The site on this polyketide cyclase/dehydrase/lipid transport protein from Actinophytocola posed a mixed chemical problem. Hydrophobic side chains from strands and helices lay among serines, exposed backbone and charges of both signs, so a binder had to cover greasy surface without leaving polar groups unpartnered. The binder here was an antibody Fv. All structures and outcomes below were computed, with binding predicted from a model's assessment of the interface and never measured.

Target sequence: MSQYEIRLASSRDAARVHAALCRVEDVPAHAPDVLSVSRDGDTSSWVLSFRGHPVRWTQRDHHDGLRGEFNQVDGDFVALSGEWAVEPDGEGSTVAYRLSVRTSVPHLAGAIEPMVARALSRAALSVAGPVRVLAGAAVLADPVLSGRS

Starting Fv: VH: DVQLQESGPSLVKPSQTLSLTCSVTGDSITFMDFSWIRKFPGNRLEYMGYVTFLGRLNYNPSLKSRISITRDTSKNQYYLDLNSVTTEDTATYYCANGFYDYWGQGTLVTVSA VL: DIVLTQSPATLSVTPGNSVSLSCRASQSVSDQLHWYQQKSHESPRLLIKFASILESGIPSRFSGSGSGTDFTLSINSVETEDFGMYFCQQSRKLPWTFGGGTKLEIK

Modelled complex:
Amino acid sequence: MSQYEIRLASSRDAARVHAALCRVEDVPAHAPDVLSVSRDGDTSSWVLSFRGHPVRWTQRDHHDGLRGEFNQVDGDFVALSGEWAVEPDGEGSTVAYRLSVRTSVPHLAGAIEPMVARALSRAALSVAGPVRVLAGAAVLADPVLSGRS
Amino acid sequence: DVQLQESGPSLVKPSQTLSLTCSVTGDSITFMDFSWIRKFPGNRLEYMGYVTFLGRLNYNPSLKSRISITRDTSKNQYYLDLNSVTTEDTATYYCANGFYDYWGQGTLVTVSA
Amino acid sequence: DIVLTQSPATLSVTPGNSVSLSCRASQSVSDQLHWYQQKSHESPRLLIKFASILESGIPSRFSGSGSGTDFTLSINSVETEDFGMYFCQQSRKLPWTFGGGTKLEIK
């Protein structure tokens, strides 16, 4: 199972950033590679276009305070989970975002899991609005171009 | 351009296994999803099942004990096996990619004694 | 299984006129409703994905709308090459299902 963490700074206050991250159904408006997010109660169903191919899953979302967490309940991954927390920082905020993913193709896990993690992290960042990366920028780098982070 | 082509027998006897191949050209299937779909006489389309590039399989429950979908990335091919066929399995069989934006030409399979 | 009911079953139209084809789902499919054209002796051709996204290479006279249970495919100023069968398909809940089709024919 691959694990990824990124920390971000935003000039937006914590409540606004938290609200934006909670509106998962808005992700397609900000992240074109996410073609569909639909909610049904406490679950959301996702379609990600990855290299021109669909990756599909349903996750359970839980939002409490300035935090959120999610885990796949059905879908294309063996396991997918993540969590994020927003903290006030002056008039702005900071975000900690963590993601764990495991695929059923272990001989390709070193290639597939980082690429999926990058796509999901970029989708989350797009929704959070303008941010500056404080730590963990490698999750956003193209693995083929790793020297350019 | 990605191209898909089905191949296999056009006639199968009842109780036998129908085996079809979908050959893909123009891109590697390493990162592709694929589905098998069939069209019955009378224009009814049926989703049969899919395999994702992440290794997930899903079969239509109506076929669950009879269907097997596999792939061979070294040959750039997907396979369908449908066991214990009856005349009700007579249909045109298609392979399609994950968003169904590319389809094979289809192959008519008749199940007849 | 989610049933997709297409209406009308047959639609006769004079080229140059506009038409709308209906697809109704037995339960919500959100925006995961897709439209295909199939002409005689051809494979299905994707026209609209996710209710309203026009597939690359499809003429702009085609458009889609709707969400939840009620969906419409519109063809503005029908051309002679548009005649054939039209199917809707949902990908929200397995097993994925197709509608029974609408035949678009010349009046």
């Amino acid at each position: 199972m691959s694990q990824y963490e990124i920390r971000l700074a935003s000039s937006r206050d914590a409540a606004r950033v938290h609200a934006a991250l909670c509106r998962v159904e808005d992700v397609p408006a900000h992240a074109p590679d996410v073609l569909s997010v639909s909610r049904d109660g406490d679950t959301s169903s996702w379609v990600l276009s990855f290299r021109g191919h669909p990756v599909r899953w349903t996750q359970r979302d839980h939002h409490d305070g300035l935090r959120g967490e999610f885990n796949q309940v059905d879908g294309d991954f063996v396991a997918l989970s993540g969590e994020w927390a927003v903290e006030p920082d002056g008039e702005g905020s900071t975000v900690a975002y963590r993601l764990s993913v495991r695929t059923s193709v272990p001989h390709l896990a070193g290639a597939i899991e980082p690429m999926v993690a990058r796509a999901l992290s970029r989708a989350a960042l797009s929704v959070a609005g303008p941010v500056r990366v404080l730590a963990g920028a490698a999750v956003l780098a193209d693995p083929v171009l790793s020297g350019r982070s | 351009d990605v191209q898909l082509q089905e191949s296999g027998p056009s006639l199968v006897k009842p109780s036998q296994t129908l085996s079809l191949t979908c050959s893909v050209t123009g891109d590697s299937i390493t990162f592709m999803d694929f589905s098998w779909i069939r069209k019955f006489p009378g224009n009814r389309l049926e989703y049969m099942g899919y395999v994702t590039f992440l290794g997930r399989l899903n079969y239509n429950p109506s076929l669950k004990s009879r269907i097997s979908i596999t792939r061979d990335t070294s040959k750039n091919q997907y396979y369908l096996d449908l066991n214990s066929v009856t005349t009700e399995d007579t249909a045109t069989y298609y392979c399609a990619n994950g968003f169904y934006d590319y389809w094979g030409q289809g192959t008519l399979v008749t199940v007849s004694a | 299984d989610i049933v997709l009911t297409q209406s009308p079953a047959t639609l006769s139209v004079t080229p140059g006129n506009s038409v709308s084809l209906s697809c109704r789902a037995s339960q919500s499919v959100s925006d995961q409703l897709h439209w295909y054209q199939q002409k005689s002796h051809e494979s299905p051709r994707l026209l609209i994905k996710f209710a309203s996204i026009l597939e690359s290479g499809i003429p702009s006279r085609f458009s889609g709308s709707g969400s939840g249970t009620d969906f419409t495919l519109s063809i503005n100023s029908v051309e002679t090459e548009d005649f054939g069968m039209y199917f809707c398909q949902q990908s929200r809940k397995l097993p994925w299902t197709f509608g029974g089709g609408t035949k678009l024919e010349i009046k």

Binder residues carry H: or L: for the heavy or light chain, and target residues have no prefix. Numbering is sequential along each chain. Each design was built on, and compared with, the best so far, called the incumbent.

## Design 1: L:W96Y

L:W96Y was strongly disfavored by the calculation. The tryptophan in CDR-L3 had lain against target R56, and with tyrosine the complex could not be modelled reliably. A broad indole suits an arginine side chain, and the smaller phenol may have covered it too poorly.

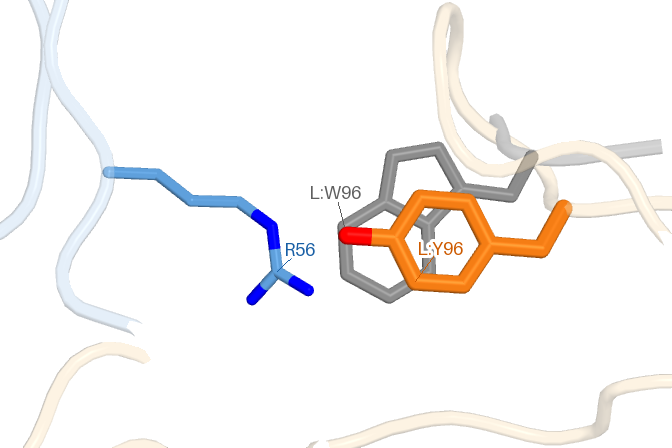
L:W96Y beside target R56, with the old side chain gray, the new one orange and target residues blue. In every panel, a dashed line is a polar contact in that particular model; the text goes by what most predictions agree on, which may be fewer bonds.

## Design 2: L:I53R

The calculation favored L:I53R by a wide margin, making it the incumbent. Isoleucine at this CDR-L2 position had made no lasting contact. Arginine reached L35, packed against it and hydrogen-bonded to its backbone, a plausible gain because a strand's exposed carbonyl can accept a bond from a long donor. Elsewhere, H:F31 picked up L108, while H:R56 stopped packing against D76.

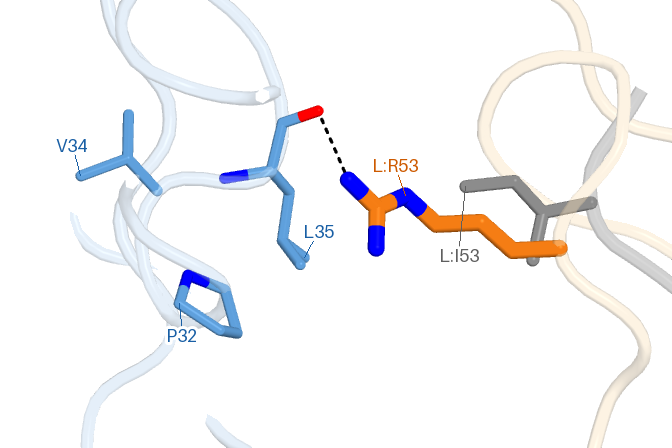
L:I53R with target P32, V34 and L35.

## Design 3: H:F99L

H:F99L was disfavored. The CDR-H3 phenylalanine had spread across L35, G52, H53 and P54, whereas leucine kept only L35 and P54. H:R56 regained D76, but the flat ring apparently covered this stretch better than a smaller, branched side chain.

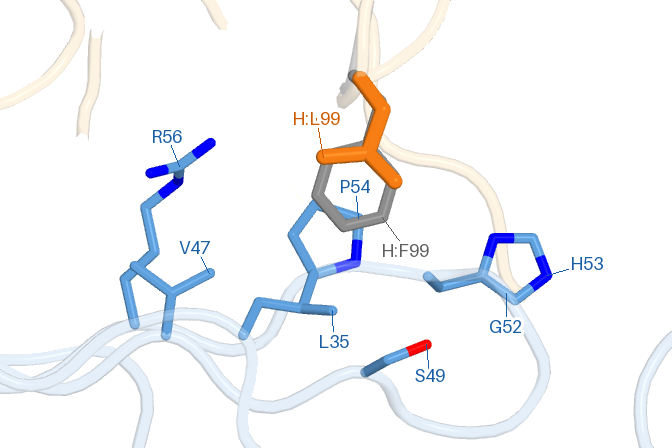
H:F99L with target L35, V47, S49, G52, H53, P54 and R56.

## Design 4: L:S30L

With L:S30L, the calculation turned sharply against the design. The CDR-L1 serine had only grazed S38. Leucine packed against it, and H:L54 gained contact with V55, so the contacts did not explain the loss. A greasy group may simply have been a poor neighbor for that hydroxyl.

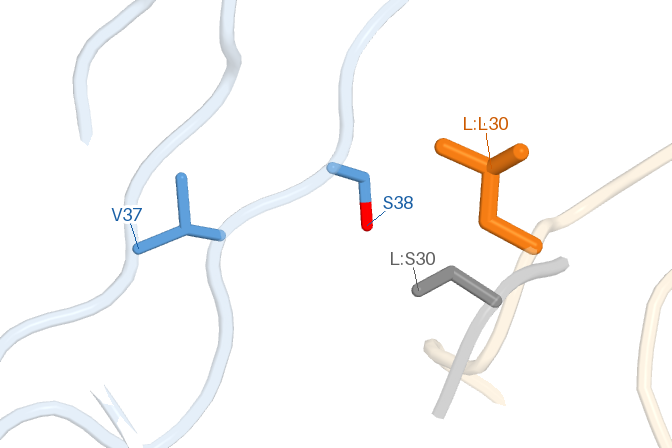
L:S30L with target V37 and S38.

## Design 5: H:F31Y + L:R53M

The pair H:F31Y + L:R53M was disfavored by the calculation. In CDR-H1, tyrosine preserved phenylalanine's packing against F50 and L108 and its backbone hydrogen bond to H53. Methionine, long but lacking a donor, gave up arginine's bond to L35 and scarcely reached that residue. This made L:R53M the likelier cause, though the pair alone could not establish it.

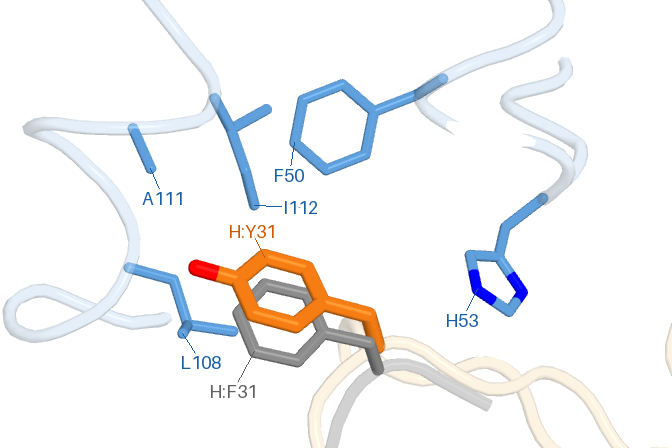
H:F31Y with target F50, H53, L108, A111 and I112.

## Design 6: L:R53V + L:R92S

L:R53V + L:R92S came out heavily disfavored. L:R53 had bonded to the L35 backbone, and L:R92 in CDR-L3 to S38. With both replaced by short side chains, no dependable binding arrangement emerged. The light chain had presumably lost its polar hold on this strand, but the cost could not be divided between the mutations.

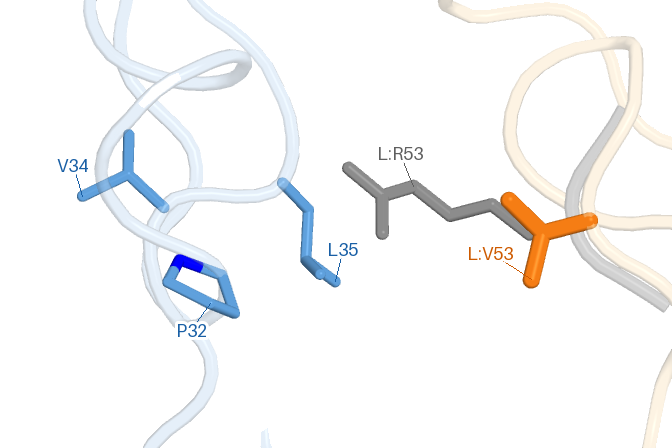
L:R53V, with the variant laid onto the earlier design's pose, near target P32, V34 and L35.

## Design 7: H:F31Y

On its own, H:F31Y was favored and became the incumbent. The ring stayed on F50 and exchanged L108 for I112, the backbone bond to H53 disappeared, and H:R56 again packed against D76. The added hydroxyl had no identified partner, so the gain may have come from a better seat for the ring. The result also pointed to L:R53M as the liability in design 5.

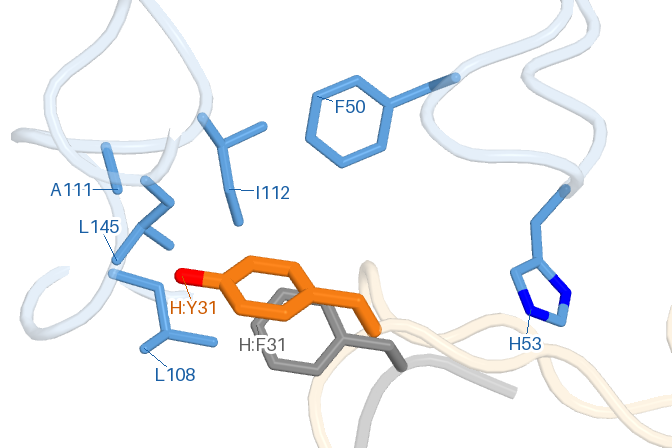
H:F31Y with target F50, H53, L108, A111, I112 and L145.

## Design 8: L:R53I

The reversion L:R53I was strongly disfavored. Isoleucine again made no persistent contact, forfeiting both the packing and the hydrogen bond at L35. H:Y31 gained L108, while H:F99 lost S49. Together with the methionine result, this suggested that the position needed a donor as well as reach.

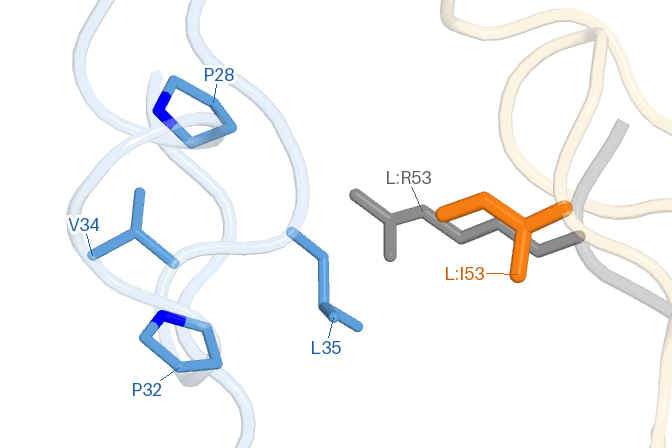
L:R53I with target P28, P32, V34 and L35.

## Design 9: H:T52N + L:S91D

The calculation favored H:T52N + L:S91D, and both mutations were carried forward. H:T52 in CDR-H2 had only brushed D76, and the longer asparagine hydrogen-bonded to it. L:S91 in CDR-L3 had been similarly marginal at target R56, where aspartate now packed and formed a salt bridge. Each supplied a complementary partner for a target charge, although neither was tested alone.

Packing shifted too. H:Y31 gained M115, H:N97 gained H53 and H:F99 gained V47, while H:T30 drew back from L108 and H:L54 from I112.

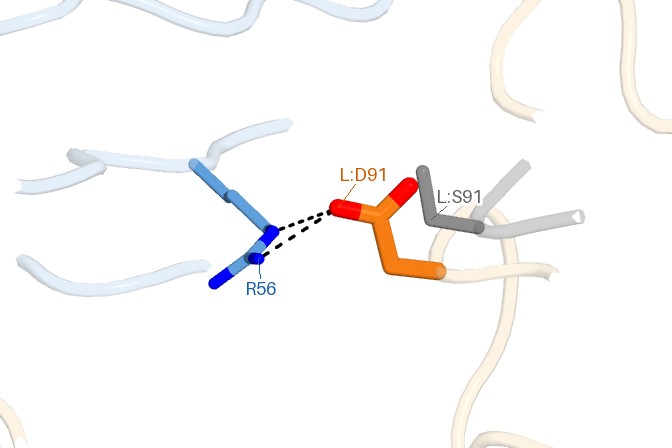
L:S91D beside target R56.

## Design 10: H:R56W + L:R53D

H:R56W + L:R53D was disfavored by a large margin. H:R56 in CDR-H2 had formed salt bridges with D74 and D76 and bonded to the G75 backbone, while L:R53 had held L35. The variant could not be placed on the target with confidence. Tryptophan offered the acidic patch no positive charge, and aspartate could not donate to a carbonyl, so either mutation might have been responsible.

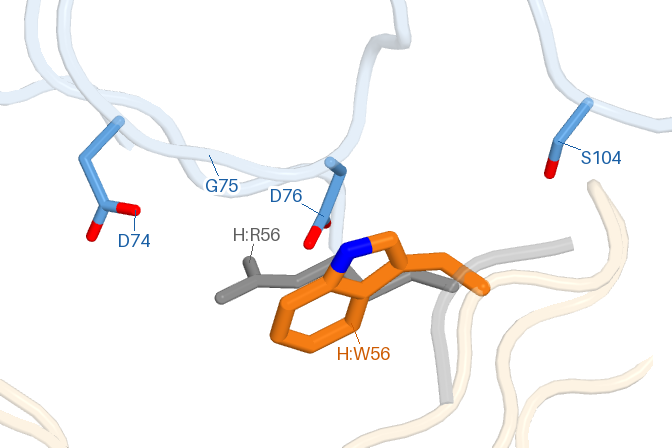
H:R56W, with the variant laid onto the earlier design's pose, near target D74, G75, D76 and S104.

## Design 11: L:L94P

The calculation disfavored L:L94P. Neither residue engaged the target consistently, so the contacts offered no explanation. Proline restricts the backbone and may have disturbed CDR-L3, which carried L:D91, L:R92 and L:W96.

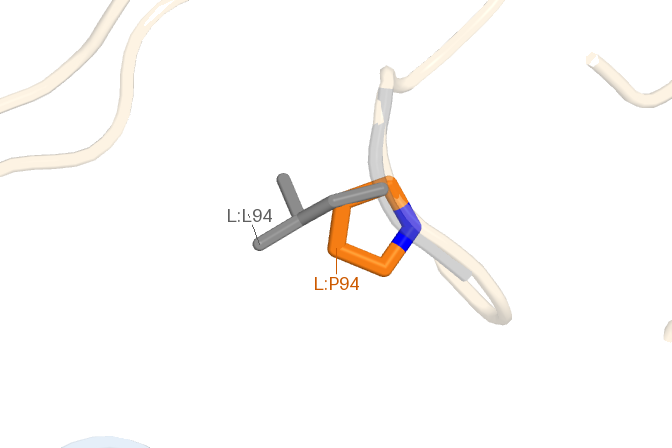
L:L94P, with no target residue close enough to be drawn.

## Design 12: H:T30I

H:T30I left the calculation essentially indifferent, and the incumbent stayed. Threonine in CDR-H1 had just skimmed L108, and isoleucine packed against it. The hydrophobic pairing was chemically reasonable but brought no clear predicted gain.

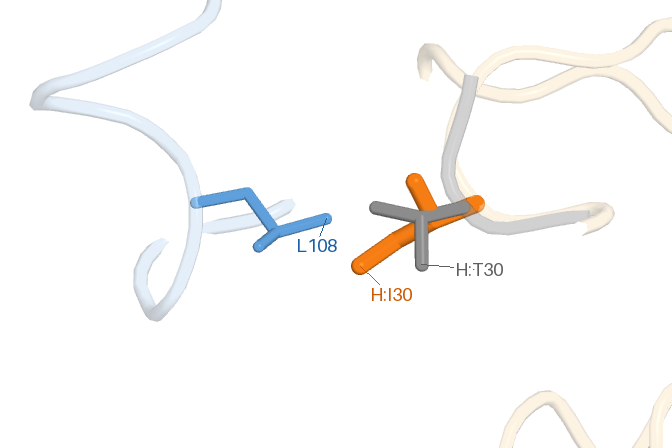
H:T30I beside target L108.

## Design 13: H:T30I + H:D101G

H:T30I + H:D101G was favored by the calculation and took over as incumbent. Here isoleucine only grazed L108, as threonine had, and neither aspartate nor glycine at H:101 made steady contact. Since H:T30I alone had been neutral, the gain probably came from H:D101G or the combination. Removing a charge or loosening the base of CDR-H3 might have helped, but the contacts did not show how.

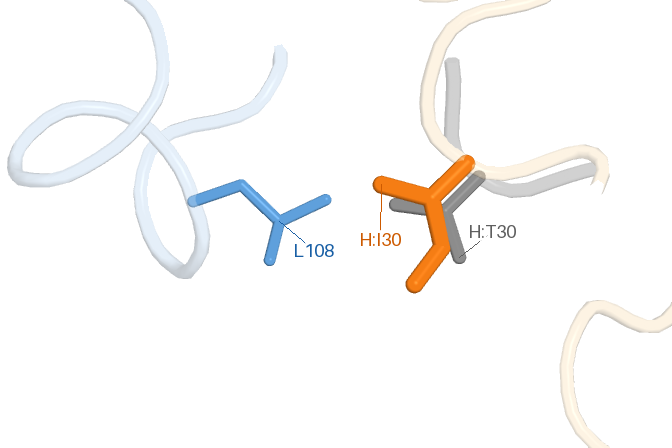
H:T30I next to target L108.

## Design 14: H:G98S

H:G98S proved disfavored. The CDR-H3 glycine had lightly touched G52 and H53, and serine kept no stable contact. H:D33 lost its hydrogen bonding to H53 and H:Y31 lost M115, although H:L54 regained I112. Even a small side chain may have hindered the close approach or backbone shape that glycine allowed.

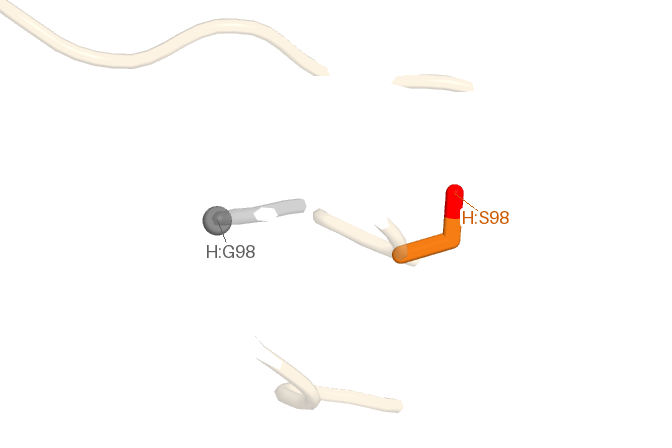
H:G98S, with the old binder laid onto the new pose and no target residue close enough to be drawn.

## Design 15: H:F53L + H:R56P

The calculation weighed heavily against H:F53L + H:R56P, both in CDR-H2. Phenylalanine had contacted F50, V55 and I112, and leucine failed to reach V55. Proline still touched D76, but arginine's salt bridge there and its bond to the G75 backbone were gone. Hydrophobic coverage and charge pairing declined together, so their effects could not be separated.

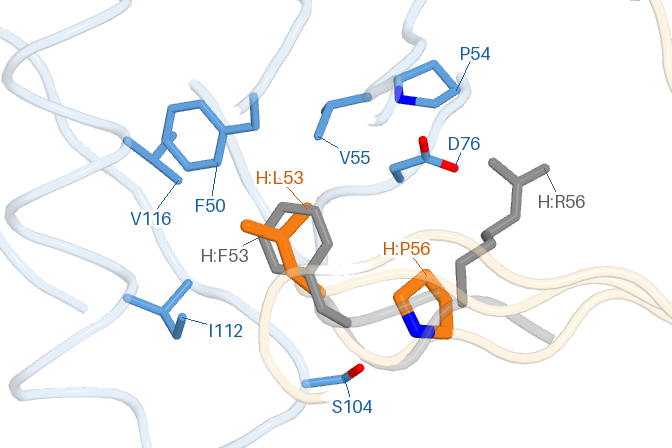
H:F53L + H:R56P with target F50, P54, V55, D76, S104, I112 and V116.

## Design 16: H:D33R + H:G55R

H:D33R + H:G55R was also strongly disfavored. At H:33 in CDR-H1, arginine kept the backbone bond to H53 and the contact with P54, but lost aspartate's side-chain bond and packing with H53. It also brought a positive charge close to target R56.

In CDR-H2, H:R55 packed against V105 but lacked glycine's backbone bond to S104, and neighboring H:L54 lost its backbone-to-backbone bond with that serine. H:I30 gained L108, while H:Y31 lost M115. Charge repulsion and a displaced loop were both plausible causes.

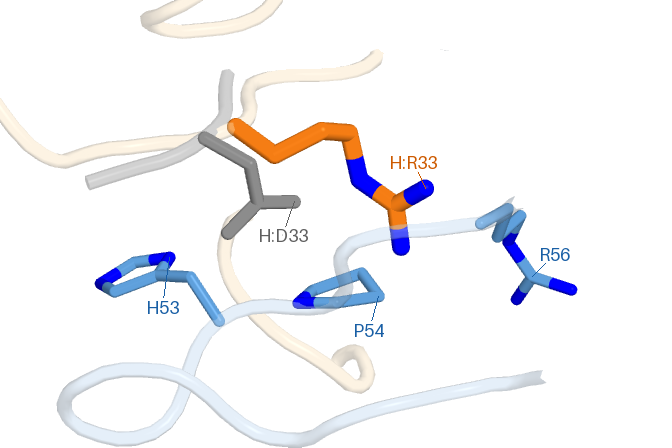
H:D33R with target H53, P54 and R56.

## Design 17: H:N52M + L:F50D

For H:N52M + L:F50D, the calculation was markedly unfavorable. H:N52 had bonded to D76, and L:F50 in CDR-L2 had covered L35, S36 and V47. No trustworthy model of the complex resulted. The pair offered a nonpolar group to an acid and an acid to a largely hydrophobic patch, and either mismatch could have mattered.

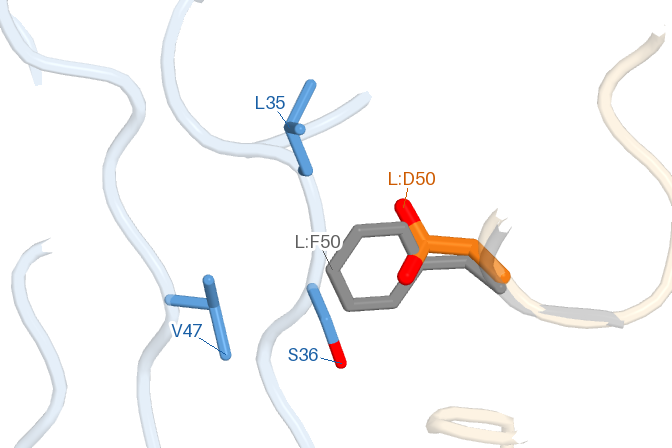
L:F50D, with the variant laid onto the earlier design's pose, near target L35, S36 and V47.

## What the target wanted

Design 13 was the best overall, with a confidently modelled interface and predicted binding far better than that of the starting Fv. It carried H:T30I + H:F31Y + H:T52N + H:D101G + L:I53R + L:S91D.

Final Fv: VH: DVQLQESGPSLVKPSQTLSLTCSVTGDSIIYMDFSWIRKFPGNRLEYMGYVNFLGRLNYNPSLKSRISITRDTSKNQYYLDLNSVTTEDTATYYCANGFYGYWGQGTLVTVSA VL: DIVLTQSPATLSVTPGNSVSLSCRASQSVSDQLHWYQQKSHESPRLLIKFASRLESGIPSRFSGSGSGTDFTLSINSVETEDFGMYFCQQDRKLPWTFGGGTKLEIK

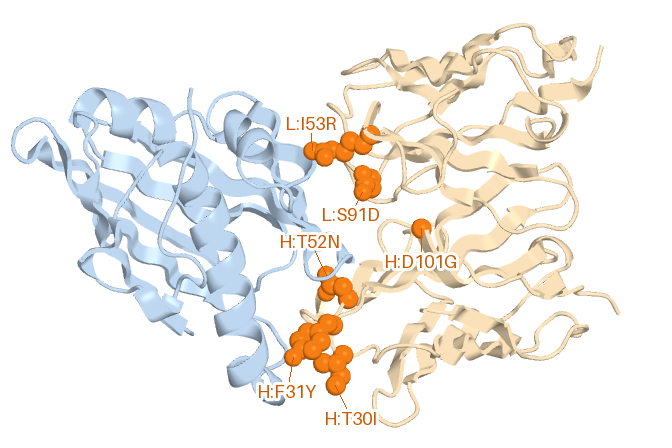
The whole final complex, with the target pale blue, the binder pale orange and side chains that differ from the start as orange spheres.

The predictions favored aromatic rings over the hydrophobic surfaces. H:Y31 lay against R51, I112 and M115, H:F53 against F50, V55 and I112, and L:F50 against L35, S36 and V47. H:F99 spanned L35, V47, S49 and G52 through P54, and L:W96 covered target R56. Single mutations supported the rings at H:31, H:99 and L:96, while the other two were changed only in pairs.

Around these rings, the predictions favored matched polar partners. The clearest was arginine at L:53, donating to the L35 backbone. On less isolated evidence, the acidic patch at D76 suited H:N52 and H:R56, target R56 suited the acid L:D91, H53 suited H:D33, and S38 suited L:R92. H:L54 added packing against V55, F77 and T103 and, with H:G55, bonded to S104 through its backbone.

The predictions argued against shrinking the rings, removing the arginine donors, putting leucine beside S38 or bringing positive charge near target R56. They also favored keeping glycine at H:98, and possibly H:55, and avoiding proline at L:94. Extra hydrophobic contact at L:30 or H:30 was not enough by itself to improve predicted binding.